Biochemist: The target is a TfoX/Sxy family protein from Chloroflexota: MRGDLVKLRNIGAKSAAKLADIGVTSSSQLAEMGAVEAYRRLRSQRDVNIAMLWALQGALLDLPWYDLPPDIKQALLDELAEQPSAPDAQF

The starting antibody Fv, numbered sequentially along its heavy (HC) and light (LC) chains, is: VH: DVQLVESGGGLVQPGGSRKLSCAASGFTFSDYDMHWVRQAPEKGLEWVAYIRRDGSIKYYADTVKGRFTISRDNPKNTLFLQMTSLRSEDTAMYYCARLVPDDDEGRLLRLVWGAGTTVTVSS VL: DIQLTQSPASLAVSLGQRVTISCRASESVTEYGLSYLQWYQQKPGQPPKLLIYAASNLESGVPARFSGSGSGTDFSLNIHPVEEDDIAMYFCQQERNGRLTFGGGTKLEIK

Predicted structure:
């Protein structure tokens, strides 16, 4: 079920399992939801930090999470701030 | 039991060349970005080079650009550092270091270090 | 690149005392609550051993007498109580934007 998610950069078995918990089981589903919305749904988990947002966008762009360009990071943060999310995972 | 074992060090004359190897075991080598880091005698650590897990991207410290080449052979679980035009300032213990996996285990670049191999550049 | 300045360069303390080692970065290594800052211990003739990751998280298998704190540009490693096994070099390391730099190190000795 999570077979093609783990082929994405930054996404291994643990990240794929977390994505499945929010209804994302394929790379096309991740692309359709987008990194920001997927991150919002995930960040209620205690072991999810802002680097997960970099990882999700990097997966869609085939870029390492630790080398995501600053302008892309800022665009993600601007989008995240546009619609406040659940309070247990502060940005 | 992750293991990183460096080899290929030794005494070399200035201007000479050396190729270091790092044999990896206990993990899926092709899943990890890798680094070389060196430590001169009685000095701090200095990052040397980085290579992406698929070999497609490489970065070098300014002190070694144009002289050192990092490479990897994923089927053989081996990382390399080709050094040329060696200088006395390159005398150091050379470590290979593995980055944290490309998964969400904290997503911090926590390095796991090999045992090191010494390169001595002297006449 | 981000420069890391450690202090002190060396110190000697009695067993059981507290040690605090400082690491200052030339620019922030913290992004939105995530600090890209690690602490390592290095004993003579050995590779570095990870103690603390992300400024304050204790690596598995490391004694609880080690702790880390700080954010932004200012970080500390704390050892309390100091034991004889703690004689080593300690250094900080940052990796913001995938670019690694290291502090100059702090040598810890026992009086």
């Amino acid at each position: 079920m999570r077979g093609d998610l783990v082929k994405l950069r930054n996404i291994g078995a643990k990240s794929a399992a977390k994505l499945a918990d929010i209804g994302v089981t394929s790379s096309s589903q991740l692309a359709e939801m987008g990194a920001v919305e997927a991150y919002r749904r995930l960040r209620s988990q205690r072991d999810v930090n802002i680097a997960m947002l970099w990882a999700l966008q990097g997966a869609l762009l085939d870029l390492p999470w630790y080398d995501l360009p600053p302008d892309i990071k800022q665009a993600l943060l601007d989008e995240l701030a546009e619609q406040p999310s659940a309070p247990d995972a502060q940005f | 039991d992750v293991q990183l074992v460096e080899s290929g060090g030794g005494l070399v004359q200035p201007g000479g060349s050396r190729k270091l190897s790092c044999a990896a075991s206990g993990f899926t080598f092709s899943d990890y970005d890798m680094h070389w880091v060196r430590q001169a005698p009685e000095k701090g650590l200095e990052w040397v080079a980085y290579i992406r897990r698929d070999g497609s991207i490489k970065y070098y410290a300014d002190t070694v650009k144009g002289r050192f080449t990092i490479s990897r052979d994923n089927p053989k679980n081996t990382l390399f550092l080709q050094m040329t035009s060696l200088r006395s300032e390159d005398t150091a213990m050379y470590y290979c270091a593995r980055l944290v996996p490309d998964d969400d285990e904290g997503r911090l670049l926590r390095l796991v270090w090999g045992a090191g191999t010494t390169v001595t550049v002297s006449s | 690149d981000i420069q890391l300045t450690q202090s002190p360069a060396s110190l000697a303390v009695s067993l059981g005392q507290r040690v605090t080692i400082s690491c200052r970065a030339s620019e922030s290594v913290t992004e939105y609550g995530l600090s890209y800052l690690q602490w390592y211990q290095q004993k003579p003739g050995q590779p570095p051993k990870l103690l603390i990751y992300a400024a304050s998280n204790l690596e598995s298998g490391v004694p609880a007498r080690f702790s880390g704190s700080g954010s932004g540009t200012d970080f500390s490693l704390n050892i309390h109580p100091v034991e004889e096994d703690d004689i080593a070099m300690y250094f900080c390391q940052q990796e913001r934007n995938g670019r690694l730099t290291f502090g100059g190190g702090t040598k810890l000795e026992i009086k």

Structural biologist: All structures and binding outcomes here are predictions, with no measurements behind them.

Biochemist: HC Arg52 salt-bridges target Asp62, HC Leu108 grazes Trp65, and LC Leu34 contacts Asn49, Ile50 and Ala51. Does HC Arg52Tyr + HC Leu108Trp + LC Leu34Thr enhance binding?

Structural biologist: No, predicted binding is unaltered. The tyrosine and threonine hydrogen-bond to target Arg9 and Ile50 respectively, and the tryptophan covers Ala51 and Trp65. But the pose shifts, and lost hydrogen bonds to target Asn10 and Ser15 may offset these gains.

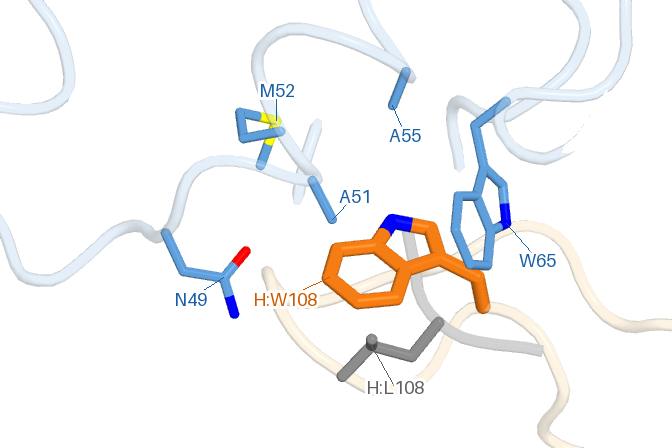
HC Leu108Trp near target Ala51 and Trp65, with the old side chain gray, the new orange and target residues blue. Dashes in these pictures mark polar contacts in a single prediction; the description keeps to bonds found in a majority of the models.

Biochemist: HC Asp102 has no steady partner, while HC Glu105 pairs with target Lys14. Is HC Arg52Thr + HC Asp102Asn + HC Glu105Leu harmful or helpful?

Structural biologist: Neither, the prediction suggests. The asparagine hydrogen-bonds to target Asn10 and Trp65, and the leucine meets Met52 and Trp65, perhaps compensating for the lost salt bridges.

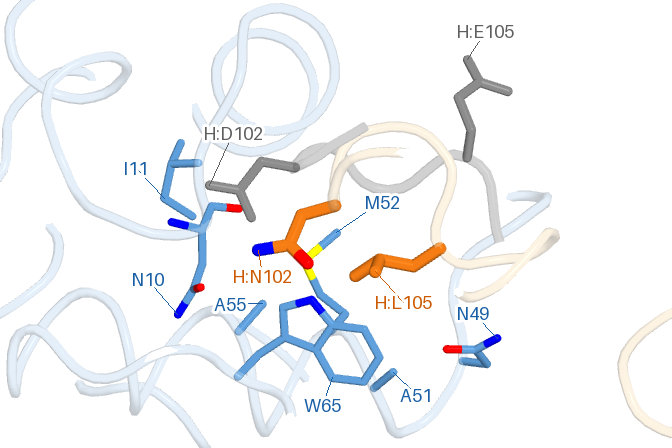
HC Asp102Asn + HC Glu105Leu near target Asn10, Met52 and Trp65.

Biochemist: LC Tyr36 rests against target Trp65. Does LC Tyr36Trp gain or lose affinity?

Structural biologist: It loses predicted affinity. No reliable pose emerges, though the larger ring may crowd target Trp65.

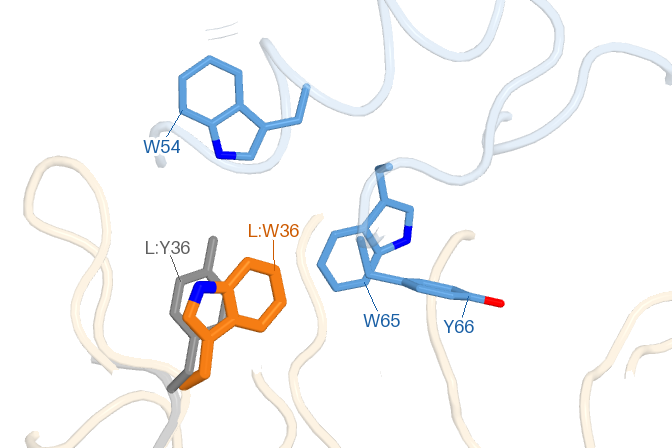
LC Tyr36Trp near target Trp65.

Biochemist: LC Tyr32 lies against target Ile50 and Leu77. Up, down or flat for HC Glu105Asp + LC Tyr32Phe + LC Tyr36Leu?

Structural biologist: Flat, as modelled. The aspartate still pairs with target Lys14, and the phenylalanine keeps the packing, suggesting that hydroxyl is dispensable. LC Leu36 loses touch with target Trp65.

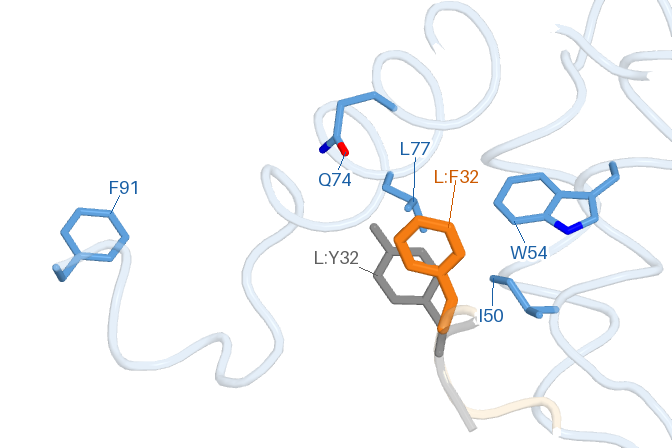
LC Tyr32Phe near target Ile50 and Leu77.

Biochemist: HC Leu109 touches target Trp65 and Tyr66, and LC Gly98 shares a backbone hydrogen bond with that tyrosine. How would you classify binding after HC Arg52Gln + HC Leu109Phe + LC Gly98Ile?

Structural biologist: Unchanged, by prediction. The new side chains meet target Pro64, Trp65 and Tyr66 respectively, in a shifted pose. New packing may balance the lost polar contacts.

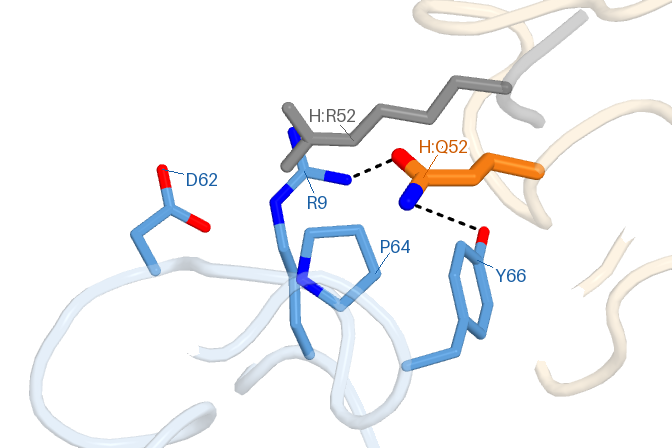
HC Arg52Gln near target Asp62 and Pro64.

Biochemist: HC Arg107 hydrogen-bonds to target Asn10 and Ser15 while lying against Ala51, Met52, Ala55 and Trp65. LC Glu31 salt-bridges target Lys73. Is binding lower or higher after HC Arg107Leu + LC Glu31Tyr?

Structural biologist: Much lower in the prediction, with no dependable pose. Leucine cannot make those hydrogen bonds, nor tyrosine that salt bridge, so either could be responsible.

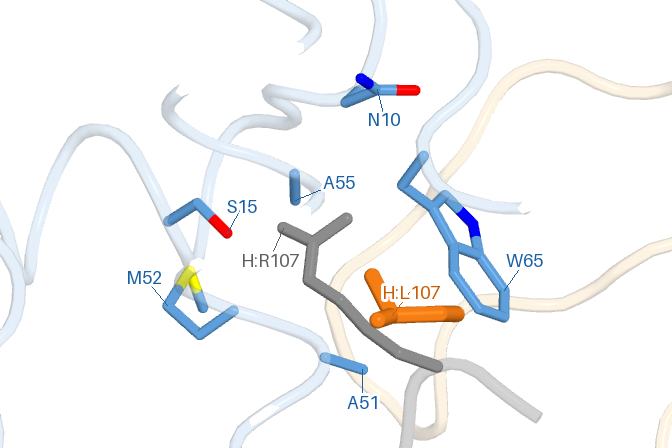
HC Arg107Leu near target Asn10, Ser15 and Trp65.

Biochemist: HC Asp33 hydrogen-bonds to target Tyr66. Does HC Asp33Thr + HC Arg107Glu + HC Leu108His enhance binding?

Structural biologist: No, it reduces predicted binding. The pose is uncertain, but a carboxylate may suit the largely nonpolar pocket around HC position 107 poorly.

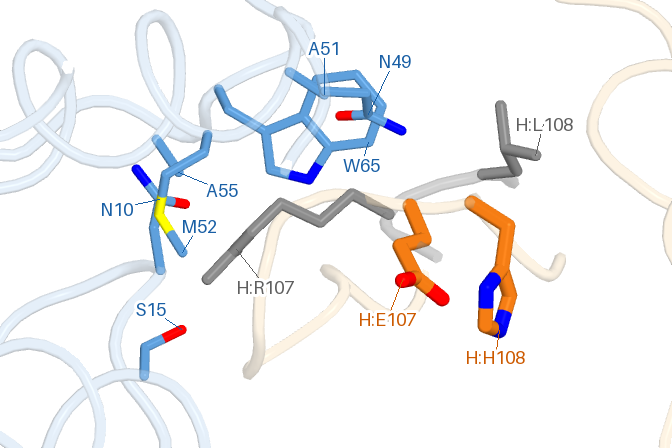
HC Arg107Glu + HC Leu108His near target Met52 and Trp65.

Biochemist: Is HC Asp33His alone, beside target Tyr66, harmful or helpful?

Structural biologist: Harmful, according to the prediction. Without a trustworthy pose, I can only infer that a small, acidic hydrogen-bond acceptor fits better there.

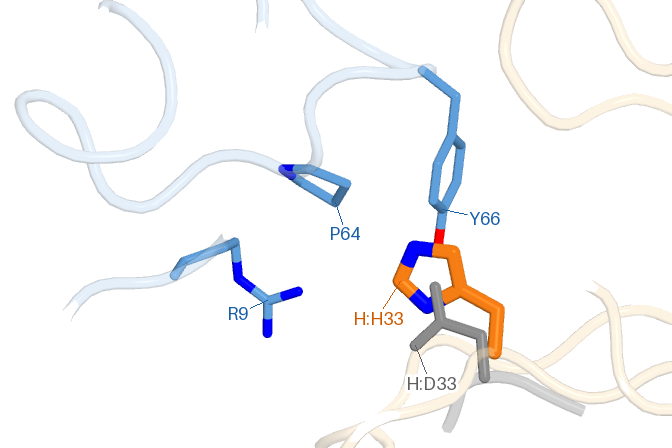
HC Asp33His near target Arg9 and Tyr66.

Biochemist: LC Asn97 brushes target Tyr66, Asp67 and Lys73. Does HC Asp102Lys + LC Leu34Val + LC Asn97Trp gain or lose affinity?

Structural biologist: It is expected to lose affinity. The placement is too uncertain to separate the effects of reversed charge, shortened reach and added bulk.

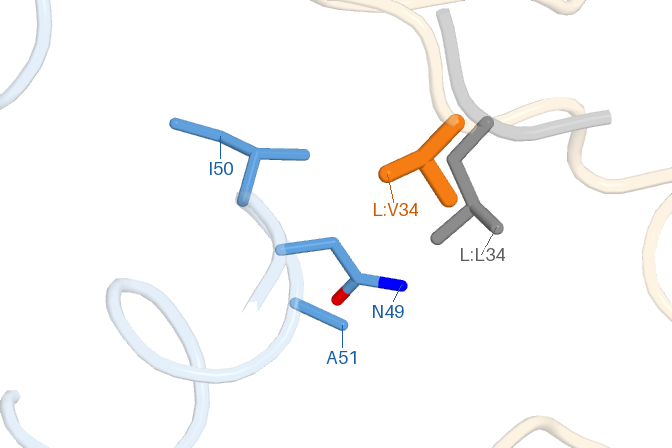
LC Leu34Val near target Asn49, Ile50 and Ala51.

Biochemist: HC Asp104 touches target Lys14 and salt-bridges Lys18. Up, down or flat for HC Asp104Glu?

Structural biologist: Flat, as computed. Glutamate keeps the contact with target Lys14 but drops the salt bridge, which therefore seems to contribute little.

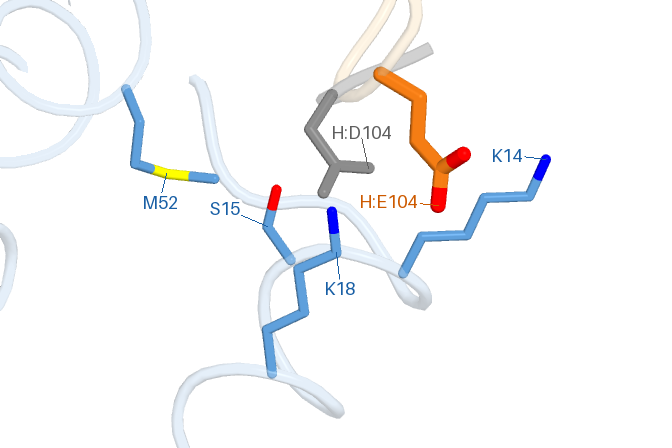
HC Asp104Glu near target Lys14 and Lys18.

Biochemist: Classify binding after HC Asp102Gly + LC Glu31Ile, which replaces an unpartnered acid and the partner of target Lys73.

Structural biologist: Decreased, by prediction, with no settled pose. Losing the salt bridge could explain it, as could glycine loosening the HC loop.

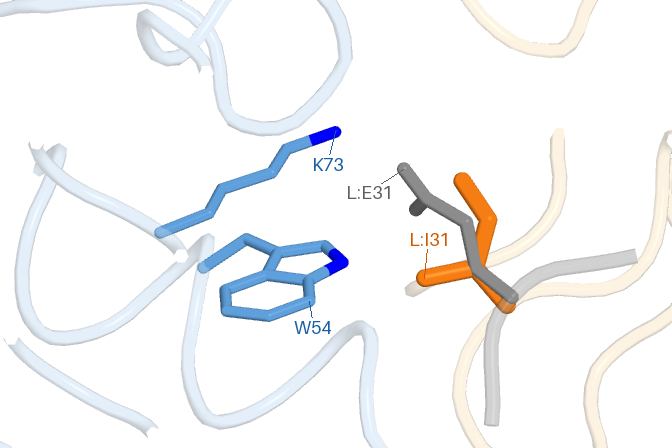
LC Glu31Ile near target Trp54 and Lys73.

Biochemist: The first LC loop contacts target Ile50, Lys73 and Leu77. Is binding lower or higher after LC Glu31Asp + LC Tyr32Trp + LC Leu34Ile?

Structural biologist: Predicted binding is lower, and the pose unresolved. Each change keeps its chemical class, so length and shape probably matter here. The starting sequence remains the best design so far.

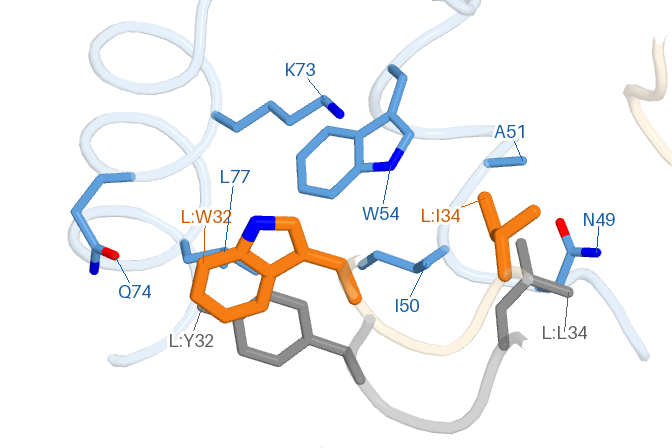
LC Tyr32Trp + LC Leu34Ile near target Ile50 and Leu77.

Biochemist: HC Leu99 contacts target Tyr66, and HC Leu108 skims Trp65. Does HC Leu99Ile + HC Leu108Tyr enhance binding?

Structural biologist: Yes, it enhances predicted binding, and both changes carry forward. Their own contacts stay much the same and don't explain the gain. It may be indirect, since HC Arg52, Tyr59 and Arg107 newly meet target Pro64, Asp67 and Asn49 respectively.

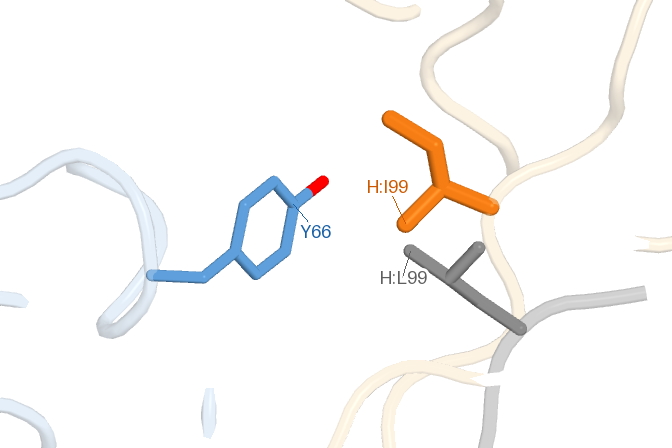
HC Leu99Ile near target Tyr66.

Biochemist: LC Gly98 bonds to target Tyr66 through its backbone. Is LC Gly98Leu harmful or helpful?

Structural biologist: Helpful, as modelled, giving the best design so far. Leucine trades that hydrogen bond for packing against target Tyr66 and Asp67, probably filling space that glycine leaves empty. Isoleucine here also reaches Tyr66, but accompanying changes may mask any benefit in that earlier design.

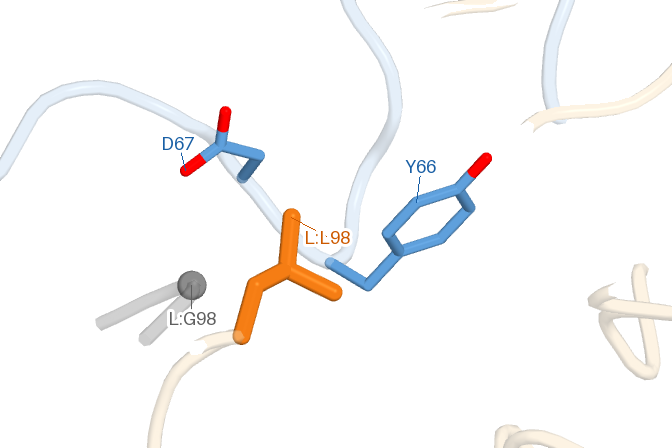
LC Gly98Leu near target Tyr66 and Asp67.

Biochemist: HC Pro101 now touches target Trp65 and Tyr66, HC Glu105 pairs with Lys14 near the like-charged Asp47, and HC Arg107 still bonds to Asn10 and Ser15. Does HC Pro101Tyr + HC Glu105Asp + HC Arg107Tyr gain or lose affinity?

Structural biologist: It gains predicted affinity, and all three changes are kept. HC Tyr107 preserves the hydrogen bonds while resting against target Ala51, Met52, Ala55 and Trp65, so that pocket seems to need reach and a polar tip more than positive charge. HC Tyr101 contacts target Trp65 and Tyr66, while HC Asp105 disengages, perhaps easing repulsion. No single change can take the credit.

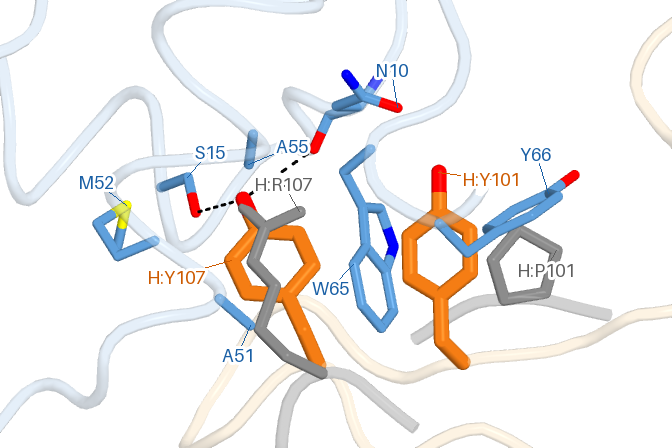
HC Arg107Tyr + HC Pro101Tyr near target Asn10, Ser15, Trp65 and Tyr66.

Biochemist: HC Leu109 spans target Trp65 and Tyr66, and LC Tyr32 covers Ile50 and Leu77. Up, down or flat for HC Leu109Thr + LC Tyr32His?

Structural biologist: Sharply down in the prediction. Threonine retains only target Trp65, although histidine keeps the tyrosine's partners. Smaller, more polar side chains probably cover these hydrophobic patches less well.

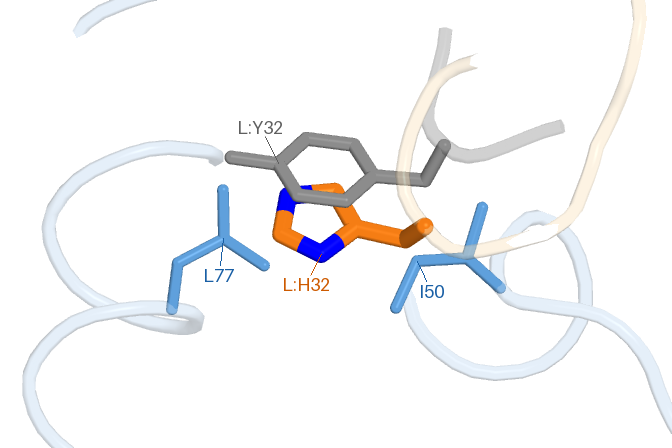
LC Tyr32His near target Ile50 and Leu77.

Biochemist: HC Arg52 now touches target Pro64 and salt-bridges Asp67, while HC Asp105 has no steady partner. Classify binding after HC Arg52His + HC Asp105Glu.

Structural biologist: Decreased, as computed. Histidine hydrogen-bonds to target Arg9 instead, and the glutamate stays disengaged. Earlier designs tolerate replacing this arginine, so its newer contacts may be what make it valuable.

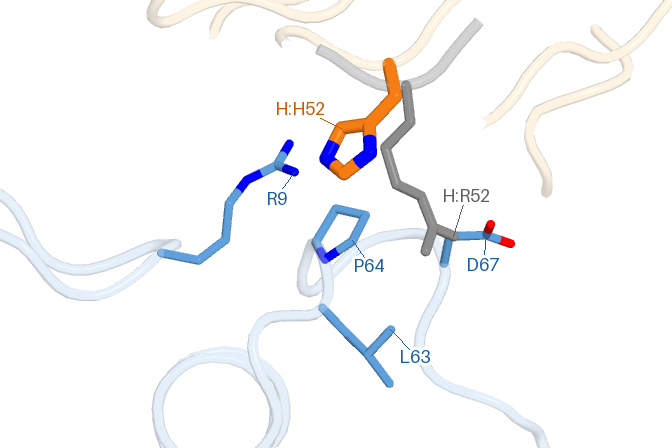
HC Arg52His near target Arg9, Pro64 and Asp67.

Biochemist: HC Tyr101 lies against target Trp65 and Tyr66, HC Asp104 touches Lys14, and HC Tyr108 grazes Asn49. Is binding lower or higher after HC Tyr101Glu + HC Asp104Gln + HC Tyr108Ile?

Structural biologist: Far lower, by prediction. The glutamate salt-bridges target Arg9 and keeps Tyr66 but leaves Trp65, which the isoleucine only brushes. The glutamine stays on target Lys14. Lost aromatic packing may outweigh the new charge pair, though the changes aren't separated.

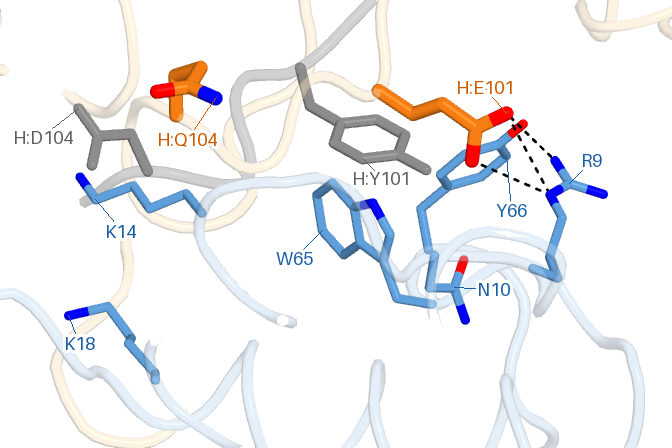
HC Tyr101Glu + HC Asp104Gln near target Arg9, Lys14, Trp65 and Tyr66.

Biochemist: Which design is best overall?

Structural biologist: HC Leu99Ile + HC Pro101Tyr + HC Glu105Asp + HC Arg107Tyr + HC Leu108Tyr + LC Gly98Leu has a confidently modelled interface and far better predicted binding than the start: VH: DVQLVESGGGLVQPGGSRKLSCAASGFTFSDYDMHWVRQAPEKGLEWVAYIRRDGSIKYYADTVKGRFTISRDNPKNTLFLQMTSLRSEDTAMYYCARIVYDDDDGYYLRLVWGAGTTVTVSS VL: DIQLTQSPASLAVSLGQRVTISCRASESVTEYGLSYLQWYQQKPGQPPKLLIYAASNLESGVPARFSGSGSGTDFSLNIHPVEEDDIAMYFCQQERNLRLTFGGGTKLEIK

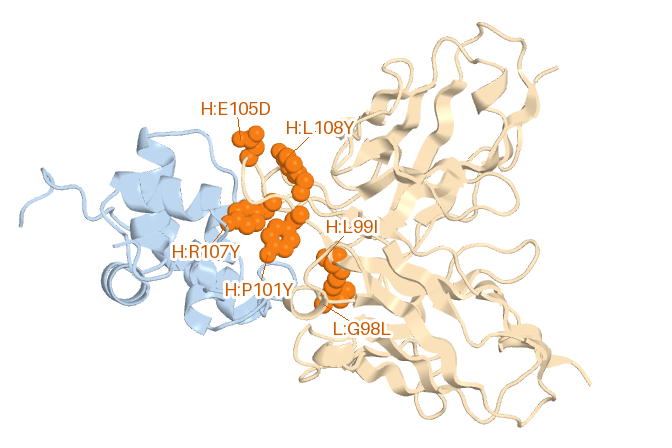
The final complex, with the target pale blue, the binder pale orange and changed side chains as orange spheres.

Biochemist: What does this target want from a binder?

Structural biologist: The predictions favor hydrophobic and aromatic side chains around target Trp65 and Tyr66, supplied by HC Ile99, Tyr101 and Leu109 and by LC Tyr36 and Leu98. They also favor a long side chain with a hydrogen-bond donor at HC position 107, reaching target Asn10 and Ser15, and nonpolar cover for target Ile50 from LC Tyr32 and Leu34. Around that core, HC Asp33, HC Arg52 and LC Glu31 complement the charges of target Arg9, Asp67 and Lys73 respectively.

They argue against bulkier residues at HC position 33 and LC position 36. Less certainly, since the changes come in groups, they disfavor leucine or glutamate at HC position 107, replacing LC Glu31, and making the hydrophobic contacts smaller and more polar.